The binder covers an acidic helix with exposed hydrophobic side chains, along with neighbouring loops and strands, on the protein archease from Methanopyrus kandleri. The structures and outcomes described here are all predictions, with no measured affinities behind them.

The target sequence is: MPWEEIEHTADAAFRVWADTPEDLLVEAAKALFDLITDLDAVEPEEEVEIEAEGGDLVELLHDWLEEIHFRHEIDGMLFSDFEVKELKKEEGWKVRGVARGEPYDPDRHPFHTEVKAVTYHNMKVEREDGRWVAEYVVDL

The starting binder, a nanobody, is: EVQLVESGGGLVQPGRSLTLSCAASGFPVSSYLLGWYRQAPGKQRELVAAIRDGRIEYADSVKGRFTISRDNAKNSIYLQMNSLRPEDTALYYCAAKEAFDLGWYWGQGTQVTVSS

Backbone model:
Amino acid sequence: MPWEEIEHTADAAFRVWADTPEDLLVEAAKALFDLITDLDAVEPEEEVEIEAEGGDLVELLHDWLEEIHFRHEIDGMLFSDFEVKELKKEEGWKVRGVARGEPYDPDRHPFHTEVKAVTYHNMKVEREDGRWVAEYVVDL
Amino acid sequence: EVQLVESGGGLVQPGRSLTLSCAASGFPVSSYLLGWYRQAPGKQRELVAAIRDGRIEYADSVKGRFTISRDNAKNSIYLQMNSLRPEDTALYYCAAKEAFDLGWYWGQGTQVTVSS
Repeated sequence: MPWEEIEHTADAAFRVWADTPEDLLVEAAKALFDLITDLDAVEPEEEVEIEAEGGDLVELLHDWLEEIHFRHEIDGMLFSDFEVKELKKEEGWKVRGVARGEPYDPDRHPFHTEVKAVTYHNMKVEREDGRWVAEYVVDL
Repeated sequence: EVQLVESGGGLVQPGRSLTLSCAASGFPVSSYLLGWYRQAPGKQRELVAAIRDGRIEYADSVKGRFTISRDNAKNSIYLQMNSLRPEDTALYYCAAKEAFDLGWYWGQGTQVTVSS
């Protein structure tokens, strides 16, 4: 798995890596939902369109994760698969993609923890050793 | 105790506008996920609009016609409904949610009927 949880008191933190910014967004969303549930328990049957933007990649990553989390809450869904359809840099960054999953079913889906928010605290997006790397913290 | 009280429903002609209001008590609207949901006869309840902090989502069927807003000073949320269509006819519920696993708090609903 191209992510790992790092130790953090009262919150959860992730380090995520990928070959492209598009794949970084995908893997970051997978890390978030693997914290909430088990990705393998969630069937990617229903699709939700996600749009996000930011002035830089940190702002874009935050907006992408927060939009997905927001849809999880309002639609009552768990997501397990993510796809970036288009990522553009013009005056800022814009992404269009999808999150795939199904309605939460307590008989089928483990619910490990709830995430209150994706924070900007210590959030970064950088190139390291030929890869894209992000770190982000969520409030529990 | 959390309470949500809707008002502003009624009978209106197609193409007209209507504003729904929801007075909240027992919690500050600024710290909750808030929404309007609707249920037409014989159909399941569906999202109309939701707001949390600065993040807003609308159902595709109402985008560009409906606007959700929040007034923290009055502890209220609103739904401005423009260009109403017969298919907007439904019982409209104000809803609030503190956390995913606690479920939603619901108002009693206010009926909107769009008909000639």

Numbering runs sequentially along each chain, without an antibody scheme. At the start, binder Leu33, Leu47, Ala50 and the CDR2 loop gather around target Phe70 and Ile74 on the helix, while CDR3 reaches target Tyr104 and Phe111. Each round edits the parent, the best binder so far.

What happens when arginine 52 goes to asparagine and phenylalanine 100 to tryptophan?

The arginine touches target Phe70, forms a salt bridge with Glu73 and hydrogen-bonds to the Lys116 backbone. The phenylalanine lies against target His72, Gly76, Tyr104, Phe111 and Glu114. The variant ranks about level with the parent, which stays. Asn52 hydrogen-bonds to target Glu73 and Trp100 reaches Met77 and Leu78, but lost framework contacts with target Ile74 may offset any gain.

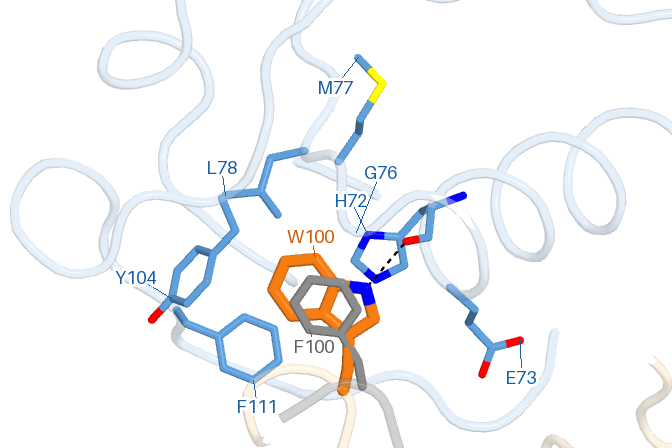
Phenylalanine 100 to tryptophan, with the old side chain gray, the new one orange, and target residues including His72, Leu78 and Phe111 blue. Here and below, any dashes link polar atoms that lie close in one sampled model; the description keeps to bonds found in a majority of the models.

What if phenylalanine 100 to tryptophan comes with glycine 54 to arginine?

The glycine has no lasting target contact, and the phenylalanine sits by target His72 and Phe111. This pair ranks slightly better and becomes the parent. Trp100 hydrogen-bonds to target His72 and Glu114 and reaches Leu78, while Arg54 finds no regular partner. The larger ring may help, but neither edit is tested alone here.

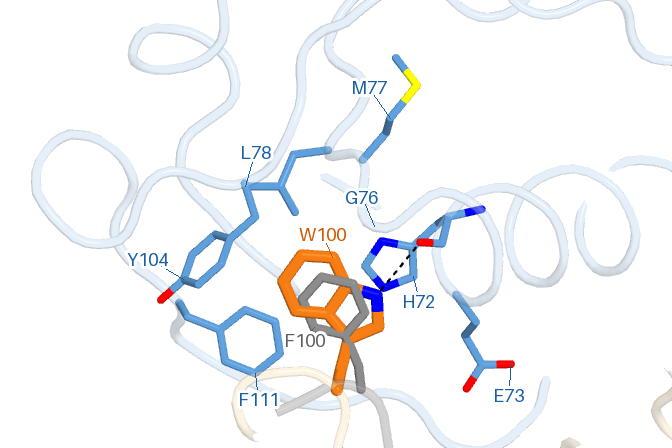
Phenylalanine 100 to tryptophan among target His72, Glu73, Tyr104 and Phe111.

How do arginine 55 to tyrosine and tryptophan 100 to histidine fare together?

The arginine pairs with target Asp63 and Glu67 and lies along Glu66 and Phe70; the tryptophan spans target His72 to Phe111. The ranking hardly moves, so the parent stays. Tyr55 covers the same stretch of helix and hydrogen-bonds to target Asp63, while His100 makes no stable contact. New links, including binder Lys97 to target Glu73, may compensate.

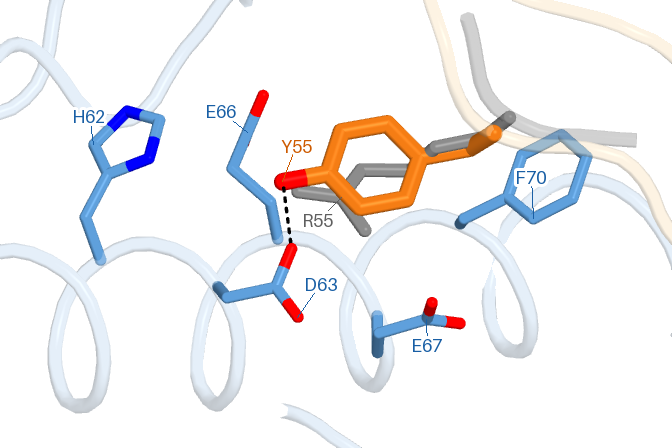
Arginine 55 to tyrosine beside target Asp63, Glu66, Glu67 and Phe70.

What does tryptophan 100 to leucine do alone?

The tryptophan hydrogen-bonds to target His72 and rests against Leu78, Tyr104 and Phe111. Leucine ranks about the same and is not kept. In the new model it touches target His8, and binder Val2 and Tyr32 meet target Trp3 and Glu5. That suggests a shifted pose, so the tie says little about leucine's fit at the original site.

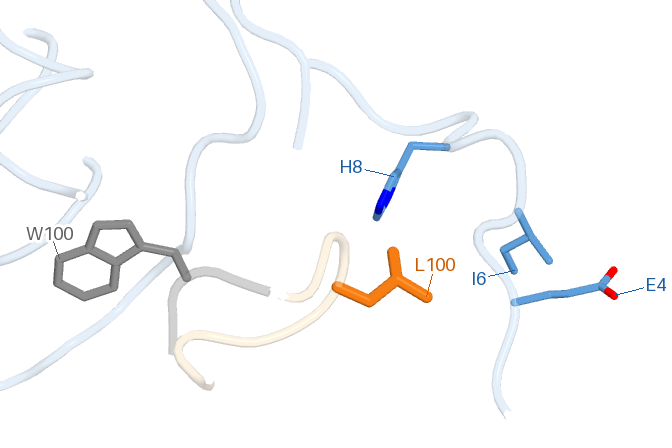
Tryptophan 100 to leucine near target Glu4, Ile6 and His8, with the old binder laid onto the new pose.

What comes of changing aspartate 101 to tyrosine?

The aspartate touches only target Phe111. This variant outperforms the parent in silico by a wide margin and replaces it. Tyr101 meets both target Tyr104 and Phe111, and an aromatic ring probably suits those rings better than a carboxylate, which is costly to remove from water. Binder Lys97 also gains hydrogen bonds to the backbone of target Glu73 and Ile74, although binder Trp100 loses some contacts.

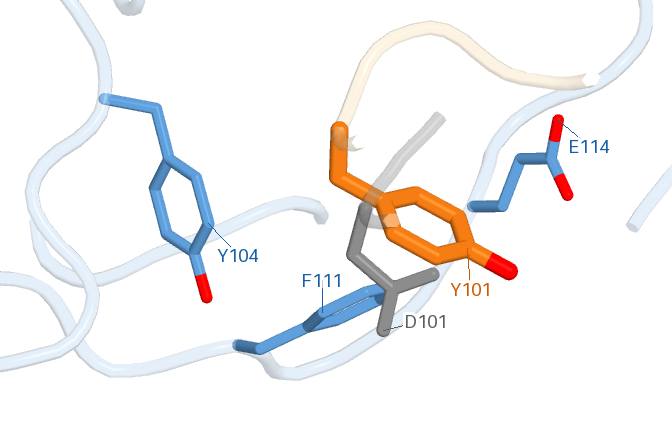
Aspartate 101 to tyrosine with target Tyr104, Phe111 and Glu114.

How does the design respond to arginine 55 to methionine plus glutamate 57 to lysine?

The arginine bridges to target Asp63 and Glu67; the glutamate pairs with target Arg71 but sits near the like-charged Glu67. The round ends roughly even, and neither edit carries forward. Met55 loses the salt bridges yet still covers target Glu66 and Phe70. Lys57 pairs with target Glu67, and binder Arg54 with Glu66, perhaps making up the difference.

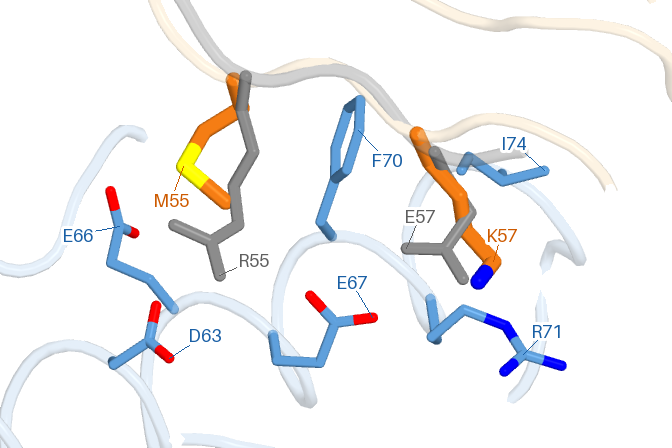
Arginine 55 to methionine and glutamate 57 to lysine along target Asp63, Glu67, Phe70 and Arg71.

And glutamate 57 to lysine by itself?

Besides its charge contacts, the glutamate leans on target Phe70, Arg71 and Ile74. Lysine ranks about equally, leaving the parent in place. It keeps that packing and bridges to target Glu67, but brings its positive charge close to Arg71. With opposite target charges side by side, the edit seems to exchange one attraction and repulsion for another.

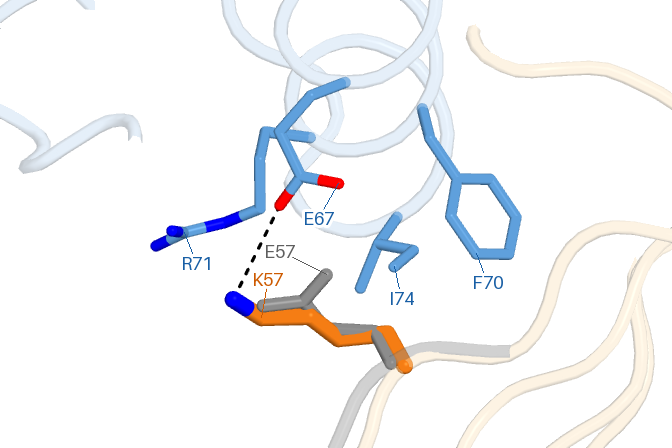
Glutamate 57 to lysine amid target Glu67, Phe70, Arg71 and Ile74.

What follows from arginine 55 to glycine?

The arginine's charged tip meets target Asp63 and Glu67, and its side chain runs over Glu66 and Phe70. Glycine ranks worse and is dropped. It only grazes target Phe70, and binder Glu57 loses its salt bridge to target Arg71. Since variants with tyrosine or methionine here hold level, lost coverage of the helix may matter more than lost charge.

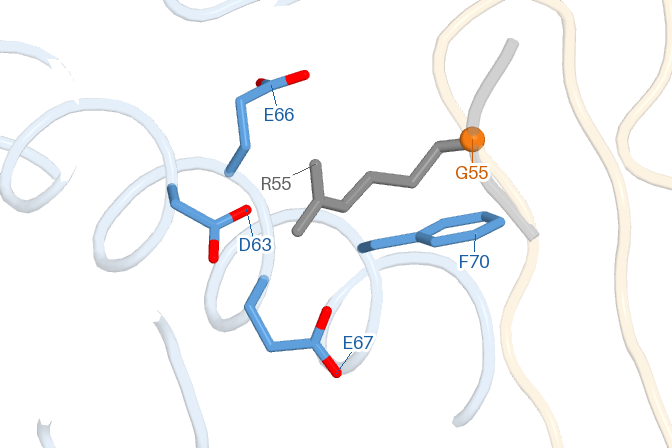
Arginine 55 to glycine facing target Asp63, Glu66, Glu67 and Phe70.

Where do arginine 55 to alanine and tyrosine 101 to valine leave the design?

The arginine covers the target's acidic patch and Phe70, and the tyrosine contacts target Tyr104 and Phe111. The pair ranks far worse, so the parent stands. Ala55 reaches only target Phe70, Val101 still touches both rings, and binder Leu47 and Ala50 lose target Ile74. Shrinking two side chains plausibly loosens the interface, though their shares cannot be separated.

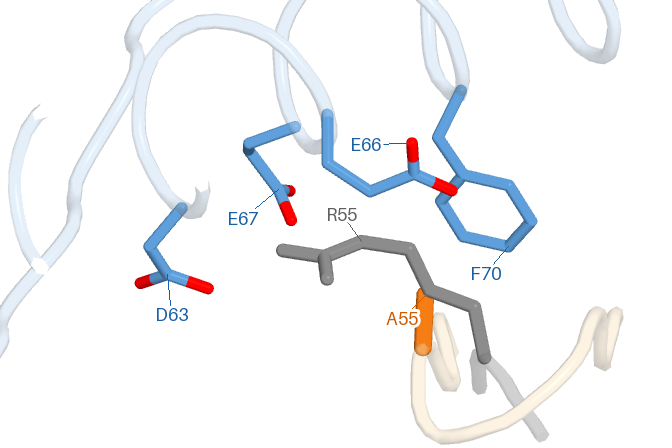
Arginine 55 to alanine next to target Asp63, Glu66, Glu67 and Phe70.

What about returning tryptophan 100 to phenylalanine?

In this parent the tryptophan contacts target His72, Glu73, Leu78, Tyr104, Phe111 and Glu114. The two designs rank about alike, and tryptophan stays. Phe100 occupies much the same site, adding target Gly76 and Met77, while binder Tyr101 loses target Tyr104. Either ring appears able to serve here.

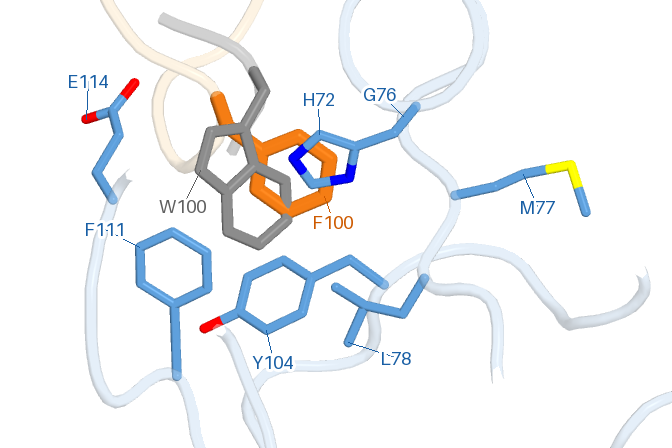
Tryptophan 100 to phenylalanine among target His72, Met77, Leu78 and Phe111.

How does glutamate 57 to tyrosine combine with tyrosine 101 to valine?

The glutamate bridges to target Arg71, and the tyrosine lies against target Tyr104 and Phe111. The ranking is essentially unchanged, and both edits are set aside. Tyr57 rests on target Phe70, Arg71 and Ile74; Val101 keeps only Phe111. Valine may be an adequate hydrophobic substitute, or Tyr57 and new hydrogen bonds from binder Trp100 to target His72 may hide its cost.

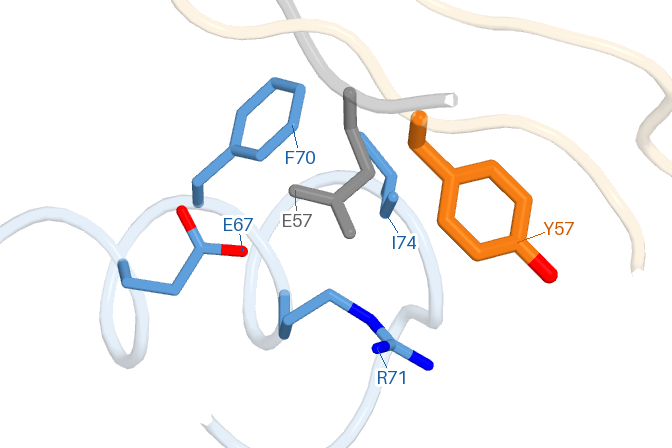
Glutamate 57 to tyrosine with target Glu67, Phe70, Arg71 and Ile74.

What is the effect of lysine 97 to arginine?

The lysine hydrogen-bonds to the backbone of target Glu73 and Ile74. Arginine underperforms heavily in silico and is discarded. It keeps the bond to target Glu73 but loses the one to Ile74, and binder Tyr101 slips off target Tyr104. The charge is the same, so the likely problem is fitting a broader, flat tip where a compact amine sits.

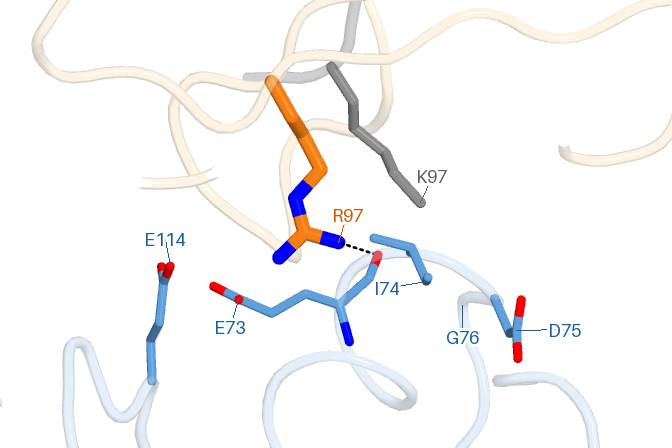
Lysine 97 to arginine near target Glu73, Ile74, Asp75 and Gly76.

How does arginine 52 to asparagine do on its own?

The arginine lies against target Phe70 and forms a salt bridge with Glu73. Asparagine ranks better, giving a new parent. It retains target Phe70 and hydrogen-bonds to Glu73, while binder Arg54 now engages target Glu66, Ala117 and the Lys116 backbone. The shorter residue may make room for Arg54, which could explain the tie in the first round, when position 54 holds glycine.

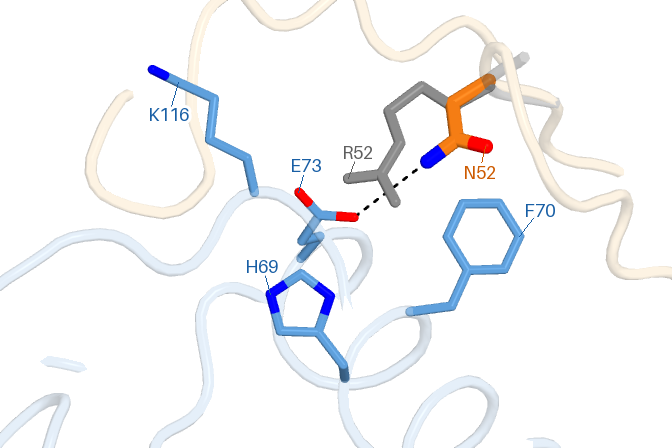
Arginine 52 to asparagine beside target His69, Phe70, Glu73 and Lys116.

What if isoleucine 56 to threonine accompanies tryptophan 100 to phenylalanine?

The isoleucine just brushes target Phe70, and the tryptophan sits among target His72, Leu78 and Phe111. The variant ranks slightly worse and is not adopted. Thr56 stays peripheral and Phe100 fills the usual site, but binder Lys97 and Trp104 lose hydrogen bonds to the target's Ile74 backbone. Those losses may explain the dip, which cannot be assigned to either edit.

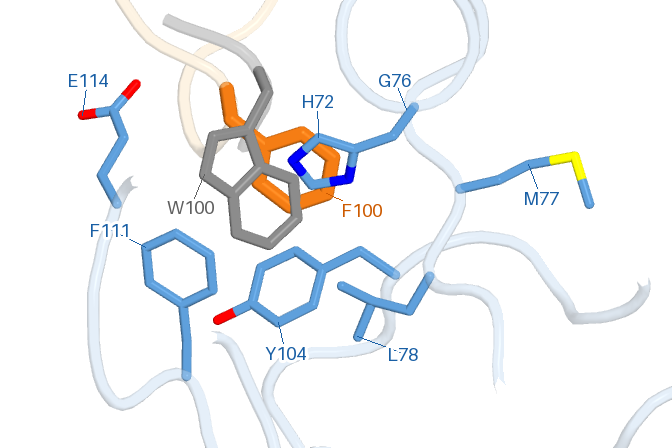
Tryptophan 100 to phenylalanine with target His72, Leu78, Tyr104 and Phe111.

What does arginine 54 to serine bring?

The arginine pairs with target Glu66, hydrogen-bonds to the Lys116 backbone and touches Ala117. Serine underperforms the parent in silico, so arginine remains. Ser54 offers only a hydrogen bond to target Glu66, apparently lacking the reach to link helix and strand as well as the charge for a salt bridge.

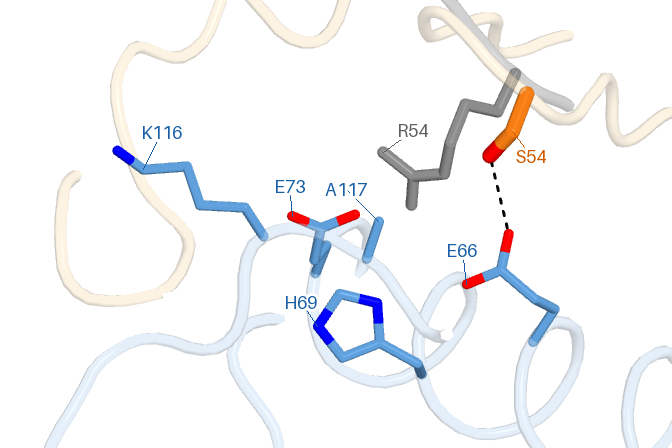
Arginine 54 to serine near target Glu66, Lys116 and Ala117.

Which design ranks best overall?

It combines arginine 52 to asparagine, glycine 54 to arginine, phenylalanine 100 to tryptophan and aspartate 101 to tyrosine. It ranks far better than the start, and its interface is predicted with confidence.

Its sequence is: EVQLVESGGGLVQPGRSLTLSCAASGFPVSSYLLGWYRQAPGKQRELVAAINDRRIEYADSVKGRFTISRDNAKNSIYLQMNSLRPEDTALYYCAAKEAWYLGWYWGQGTQVTVSS

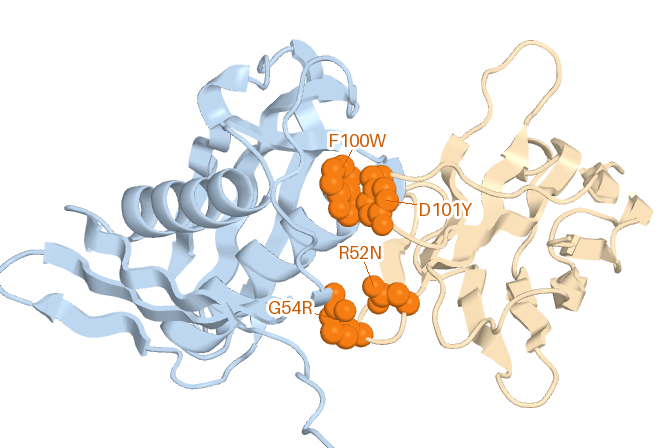
The whole final complex, with the target pale blue, the binder pale orange and side chains that differ from the start as orange spheres.

What does this target want from a binder?

The predictions favor hydrophobic cover for target Phe70 and Ile74, supplied by binder Leu33, Leu47, Ala50 and Trp104. In CDR3 they favor lysine at 97 for backbone hydrogen bonds and tyrosine at 101 against the target's aromatic rings. Binder position 100 is more tolerant, with at most a slight lean toward tryptophan.

In CDR2 they favor a short polar asparagine at 52 beside a long, positive arginine at 54, and a large side chain at 55 along the acidic helix; position 57 accepts either charge. They argue against arginine at 97, aspartate at 101, very small residues at 55, and shortening Arg54 once it spans helix and strand.